# Fitting a minibinder to an aromatic and polar surface of a DUF6150 protein

The site on this DUF6150 family protein from Flavobacterium posed a mixed chemical problem. Tyrosine and phenylalanine rings lay among amides, charged side chains and accessible backbone, so a binder had to cover nonpolar surface while still satisfying the polar groups beside it. Every structure and binding outcome described here was computed rather than measured.

Target sequence: MKKILFTTCFLISFCGYSQEYHIDNTNINSFKVYEVNAPEQADVFVFFVKNKGQINKKYCWFIGKRTATSSPIRYVYFPQQADLKIYRVKIKEQAGYKKGG

Starting minibinder, 93 residues: MSKKEKFLKRLKESIKELKKIHEKEPENEKEKEVIDFLEEVYEEAEKNFSLEKLDEKFVTEFTESVPRENPPMSNEFTEVSEKFYSFFQELLQ

This is the structural model for those sequences.
């Protein structure tokens, strides 16, 4: 019973909302990100963590080597091409703030 | 003017303006990478102009390769590059 529940919790933890990424500049399907230098230009604030074990909420991102659980991203130079415009913050508590709303 | 002439003229003007802005922060590696890429685009388009291939190049090859911790491009630089890309998107139509 407890092993099954524990396994289920791990699977749920890996579902759908990976904040773990790897850079893949050659993949057309990589999630496209543009980093703004002014908070009012961003869709959302992102805090970068130093390892995947520190991911503890949405918009706390780890970018590292490709793994079985990481998703591809690439940084683009044209904001019009980005799927998300982010502002990098230095305080984890600020991650996830969305201007205008 | 032909689409080739319009593209090359506007790209040259944009590169000139971007270089002037870049002089304010000449150590900005992201701005340098953009300028270098756009100059490469100019040379290729001058020799073999194709809107389809240019669009493919911007979509597939124009990706940030410097460390992401490097200073961001200035807002002024970004504004000029955005206006150029908007012009290009209109030219594609």

The binder met the target through helices 2, 3 and 4 and the long loop preceding helix 4. Each mutant was made from the best design at that point, called the parent sequence, and compared with it.

## 1. Position 82

Mutating E to S at position 82 made the modelled interaction much weaker. The glutamate, on helix 4, had rested against target P79 and Q80, with a backbone hydrogen bond to Q80. The mutant could not be placed reliably, suggesting that this particular parent sequence depended on the longer side chain.

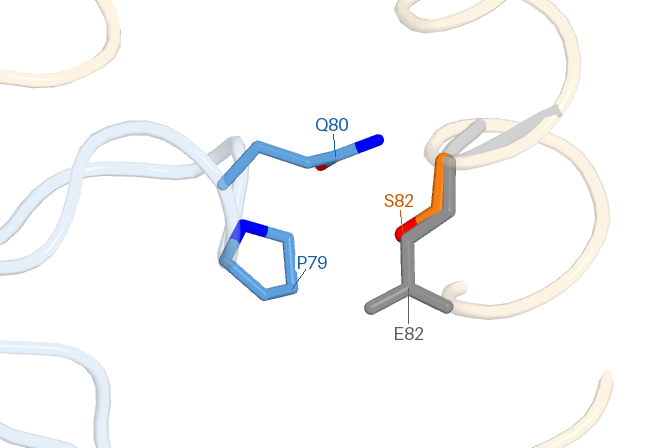
E to S at binder position 82, overlaid on the parent pose, with the old side chain gray, the new one orange and target P79 and Q80 blue. These views use one predicted model apiece and draw its polar contacts as dashes; only those that persist from model to model count as bonds in the text.

## 2. Position 85

With Y to M at position 85, the binder was predicted to bind far more weakly. This helix 4 tyrosine had lain against target F78, Q80 and Q81 and hydrogen-bonded to Q81. No convincing complex emerged, perhaps because flexible methionine supplies neither a flat ring nor a hydroxyl.

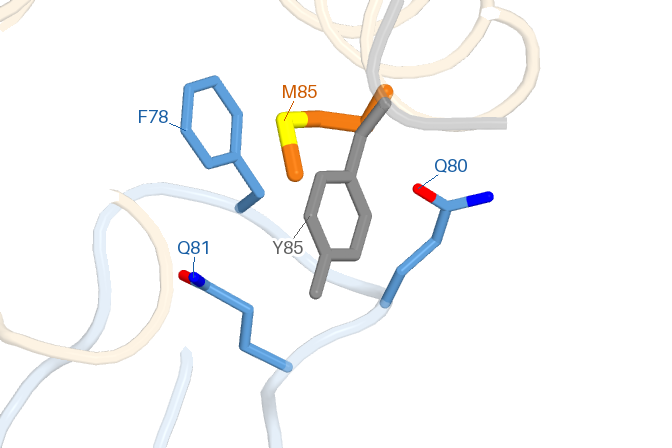
Y to M at binder position 85, with target F78, Q80 and Q81.

## 3. Positions 68, 75 and 82

Combining R to N at position 68, N to P at position 75 and E to N at position 82 was predicted to be strongly deleterious. Binder R68 had touched target F48, I63 and Y75, binder N75 had hydrogen-bonded to target N37 and Q41, and binder E82 had covered target P79 and Q80. The mutant's placement was uncertain, and no single mutation could be blamed.

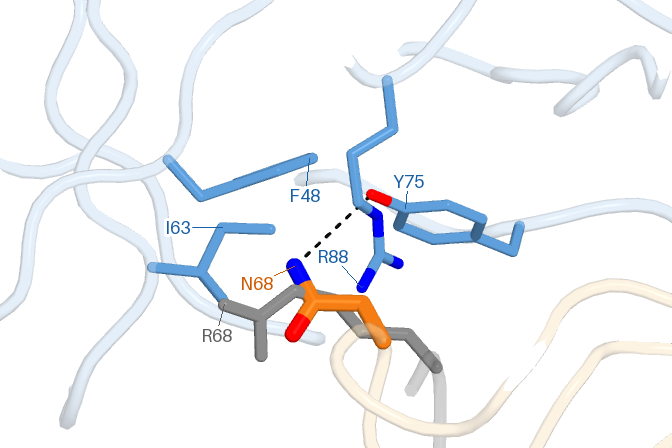
R to N at binder position 68, with target F48, I63, Y75 and R88.

## 4. Position 68

Mutating R to V at position 68 made the modelled interaction much stronger. The loop arginine had lain against target F48, I63 and Y75, but its positive charge sat near target R88. Valine kept the I63 contact and the backbone hydrogen bond to R88, so relief of repulsion plausibly outweighed the lost packing.

Elsewhere, binder K30 left target Y77 for a salt bridge with target E35, binder F37 settled against Y77, and binder F62 shifted from target F78 to R74. This mutant became the parent sequence.

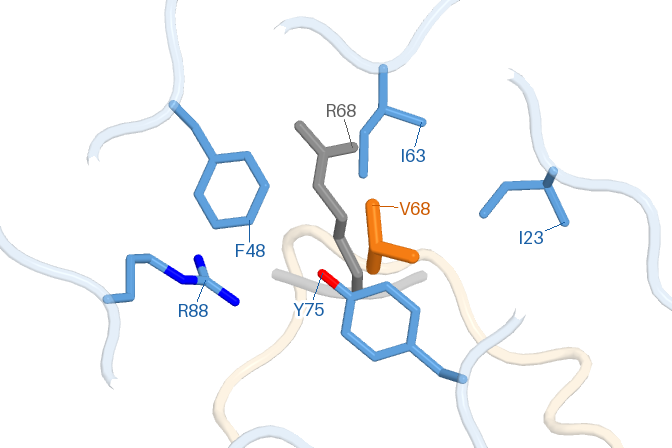
R to V at binder position 68, with target I23, F48, I63, Y75 and R88.

## 5. Positions 37, 58 and 82

A mutant carrying F to H at position 37, F to R at position 58 and E to D at position 82 was predicted to bind much more weakly. Binder F37 and F58 had covered target Y77 and F78 respectively, while binder E82 met target P79 and Q80. Giving those rings more polar partners may have been costly, but the mutations were not separated and no dependable structure resulted.

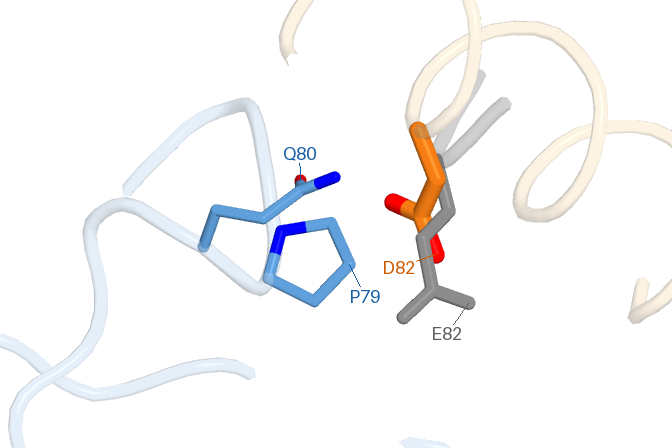
E to D at binder position 82, with target P79 and Q80.

## 6. Position 85

The mutation Y to F at position 85 was predicted to be highly deleterious. In this parent, the tyrosine contacted target F78, Q80 and Q81 without its earlier hydrogen bond, so the contacts did not explain why removing only the hydroxyl left the complex ill-defined. Together with the methionine mutant, the result suggested that the polar tip mattered beside these glutamines.

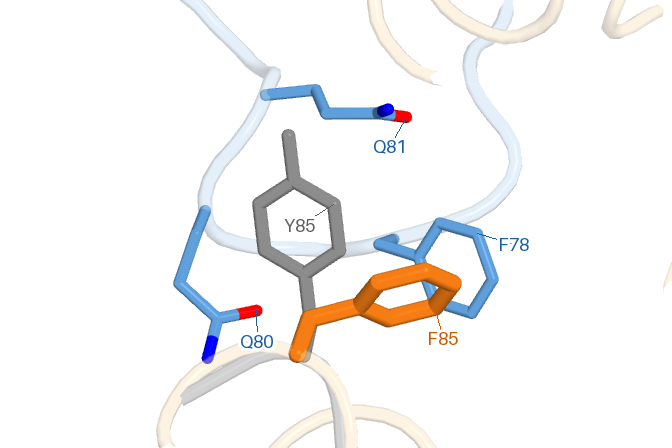
Y to F at binder position 85, overlaid on the parent pose, with target F78, Q80 and Q81.

## 7. Position 68

After V to N at position 68, the modelled interaction got weaker. Asparagine touched target F48 but gave up target I63 and the backbone hydrogen bond to target R88. Binder E69 also lost its backbone bond to R88, and new contacts from binder T63 and P67 apparently did not compensate. A small amide probably suited this hydrophobic patch less well than valine, which was retained.

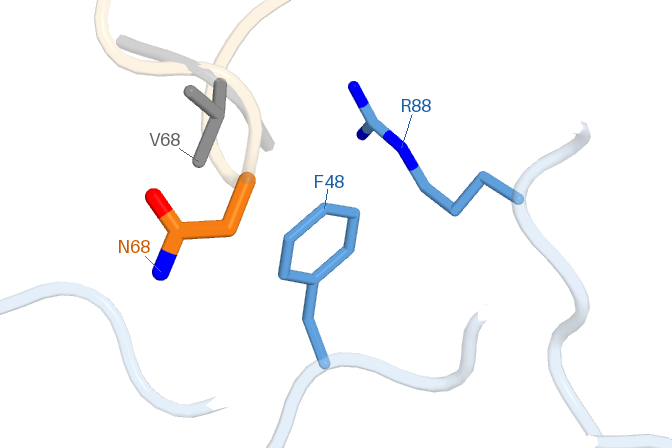
V to N at binder position 68, with the parent overlaid on the new pose beside target F48 and R88.

## 8. Position 82

Changing E to Y at position 82 greatly weakened the modelled interaction. Glutamate had fitted against target P79 and Q80, whereas the mutant found no reliable binding position. A bulky, rigid ring may have been hard to accommodate where helix 4 approached the target.

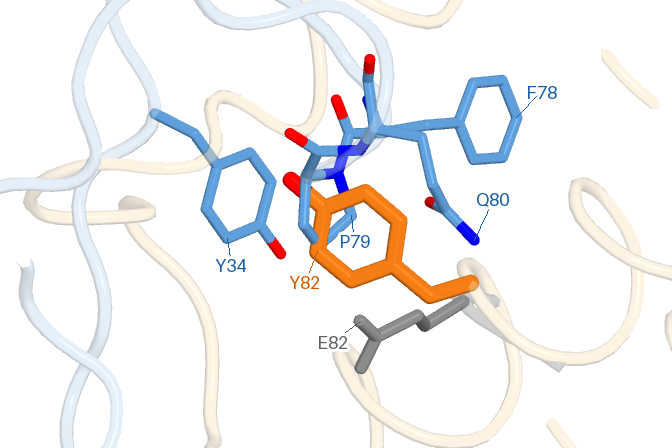
E to Y at binder position 82, overlaid on the parent pose, with target Y34, F78, P79 and Q80.

## 9. Positions 30, 33 and 58

Together, K to M at position 30, E to H at position 33 and F to D at position 58 gave much weaker predicted binding. Binder K30 had paired with target E35, binder E33 had grazed target Y77, and binder F58 had leaned on target F78. Losing the salt bridge or setting a carboxylate beside a nonpolar ring could each have hurt, though the complex was too uncertain to say.

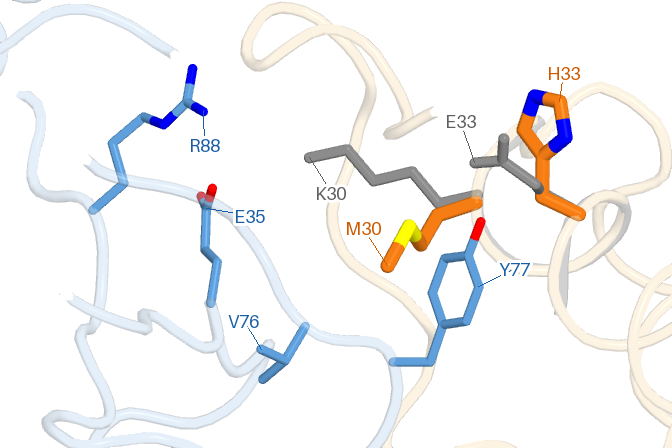
K to M at binder position 30 and E to H at position 33, with target E35, V76, Y77 and R88.

## 10. Position 78

The mutation T to P at position 78 was predicted to be severely deleterious. Threonine had both packed against target Y34 and hydrogen-bonded to it. Proline lacks the hydroxyl and the backbone amide hydrogen, so it may have removed that bond and distorted helix 4, consistent with the absence of a well-defined complex.

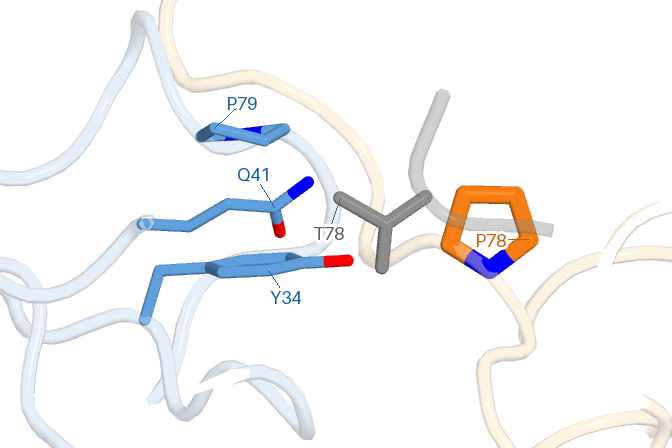
T to P at binder position 78, overlaid on the parent pose, with target Y34, Q41 and P79.

## 11. Positions 38, 59 and 81

With L to K at position 38, V to R at position 59 and S to T at position 81, the modelled interaction became far weaker. Binder L38 had only brushed target F78, binder V59 had skimmed target I28 and R74, and binder S81 had sat directly against F78. New charges or crowding might explain the unresolved docking, but their effects could not be told apart.

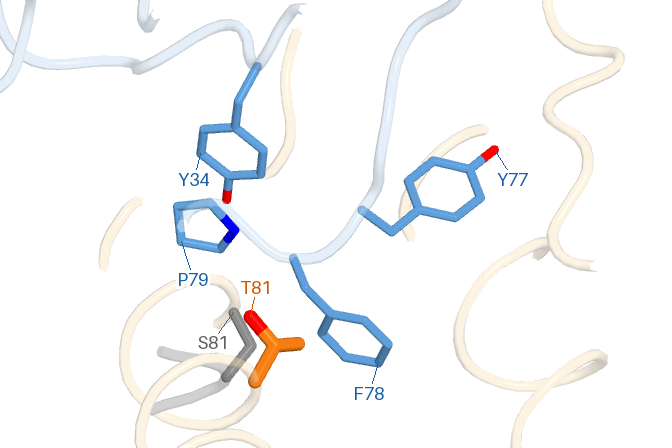
S to T at binder position 81, with target Y34, Y77, F78 and P79.

## 12. Position 81

The mutant with S to E at position 81 was predicted to bind much more weakly. The small serine had nestled against target F78, and its replacement yielded no trustworthy arrangement. Glutamate was probably too long, or too costly to strip of water, beside that ring.

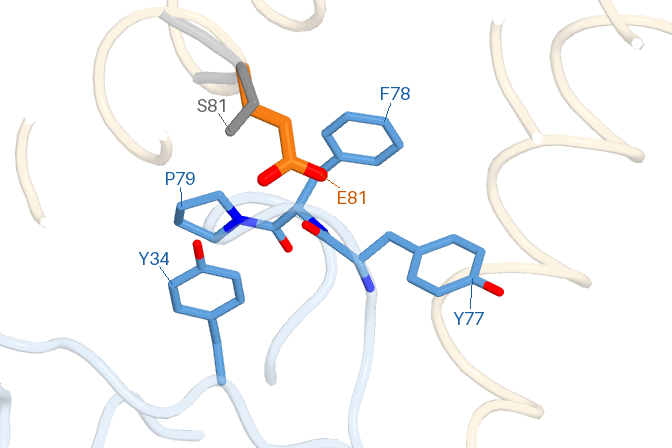
S to E at binder position 81, overlaid on the parent pose, with target Y34, Y77, F78 and P79.

## 13. Positions 33, 61 and 68

A mutant carrying E to D at position 33, E to R at position 61 and V to H at position 68 was predicted to bind more tightly. Binder D33 and R61 both packed against target Y77, which the glutamates had scarcely reached. Binder H68 added target F48 while keeping the contact with I63 and the backbone bond to R88, perhaps because histidine offers a ring that is usually uncharged.

Binder P67 also gained target I23 and Y75, and binder Y85 regained its hydrogen bond to target Q81, although binder E69 lost its backbone bond to R88. No mutation could be credited alone, and all three entered the parent sequence.

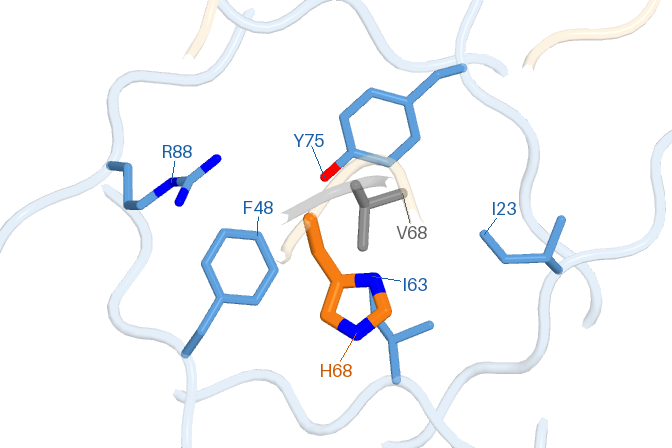
V to H at binder position 68, with target I23, F48, I63, Y75 and R88.

## 14. Position 69

Changing E to A at position 69 was predicted to be strongly deleterious. This loop glutamate had made only glancing contact with target R88, too little to explain why the mutant could not be docked convincingly. Longer-range attraction to the arginine or an effect on loop shape remained possible.

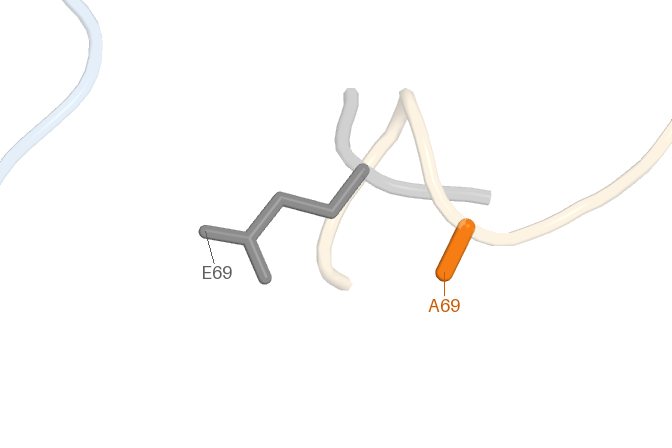
E to A at binder position 69, with no target residue near enough to be drawn.

## 15. Position 62

After F to G at position 62, the modelled interaction got stronger. Glycine gave up the ring's contact with target N25 but kept a backbone hydrogen bond to target Y77. Binder E69 recovered its backbone bond to target R88, while binder P67 lost target I23 and Y75 and binder H68 lost target F48. Since packing decreased, the benefit may have come from a less strained loop. Glycine was carried forward.

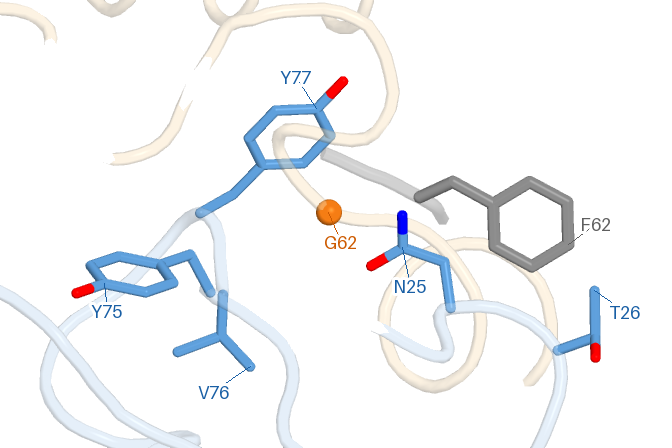
F to G at binder position 62, with target N25, T26, Y75, V76 and Y77.

## 16. Position 64

The mutation E to L at position 64 was predicted to be beneficial. In the parent, glutamate had simply rested on target N25. Leucine lay against target Y75 and Y77, made a backbone hydrogen bond to N25 and paired its main chain with that of Y75, a bond previously held by binder T63. Binder G62 now paired similarly with Y77.

A nonpolar side chain probably suited the tyrosine rings better than a carboxylate and helped seat the loop along the target strand. Leucine joined the parent sequence.

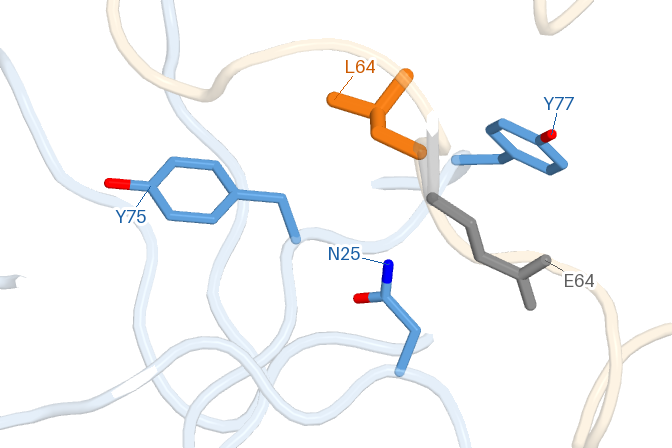
E to L at binder position 64, with target N25, Y75 and Y77.

## 17. Position 82

Mutating E to T at position 82 left the modelled interaction essentially unchanged. Threonine lost the packing against target P79 and Q80 but preserved the backbone hydrogen bond to Q80, suggesting that this packing was dispensable here. The parent sequence kept glutamate.

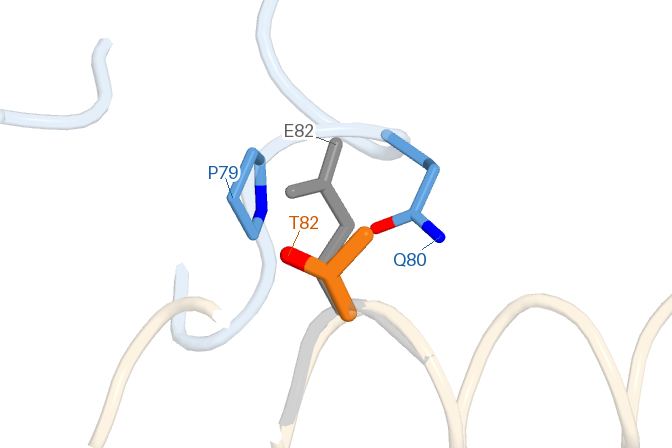
E to T at binder position 82, with target P79 and Q80.

## 18. Position 82

In this parent sequence, E to S at position 82 was predicted to be about neutral, and it was not adopted. Serine touched target P79, kept the backbone bond to target Q80 and hydrogen-bonded to it through its side chain, while binder T78 gained contact with P79. The same mutation had greatly weakened the starting design's predicted binding, so the intervening changes had probably made the interface less dependent on this side chain.

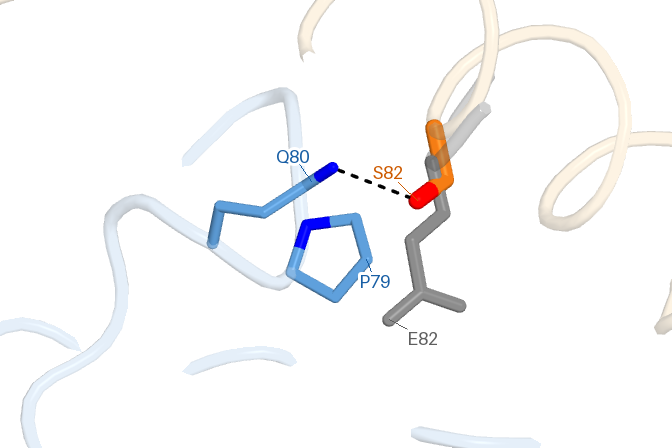
E to S at binder position 82, with target P79 and Q80.

## The resulting design and what the target wants

Mutant 16 was the best overall, with a confidently modelled interface and much tighter predicted binding than the start. It carried E to D at position 33, E to R at position 61, F to G at position 62, E to L at position 64 and R to H at position 68.

Final sequence: MSKKEKFLKRLKESIKELKKIHEKEPENEKEKDVIDFLEEVYEEAEKNFSLEKLDEKFVTRGTLSVPHENPPMSNEFTEVSEKFYSFFQELLQ

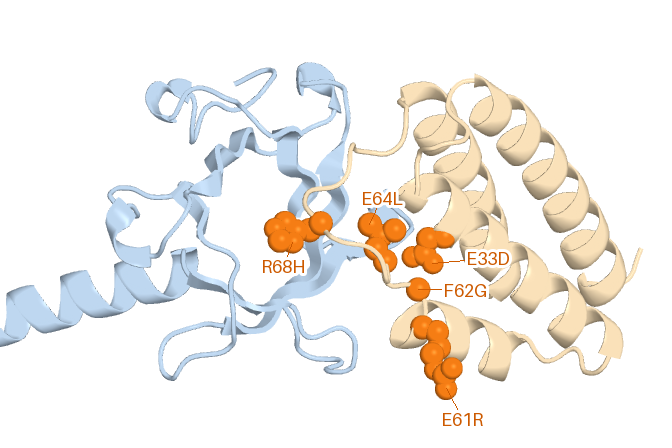
The final complex, with the target pale blue, the binder pale orange and side chains that differ from the start as orange spheres.

The predictions favored a binder loop that paired its backbone with target Y75 and Y77, with glycine at position 62 and a nonpolar leucine at 64. Near target I63 and R88, they favored valine at binder position 68 over arginine or asparagine, and glutamate over alanine at 69. Histidine also served at 68, though it was tested only alongside binder D33 and R61.

On helix 4, the predictions favored threonine at 78 against target Y34, a small serine at 81 against target F78, and tyrosine at 85 beside target F78, Q80 and Q81. Proline at 78, glutamate at 81, tyrosine at 82 and methionine or phenylalanine at 85 were all changes to avoid. Glutamate was the safest choice at binder position 82, where small hydroxyl side chains were tolerated once the rest of the interface had improved.

Binder F37 and F58 covered target Y77 and F78, and binder K30 paired with target E35. The predictions favored keeping those aromatic rings and that positive charge, although the evidence came only from combined mutations.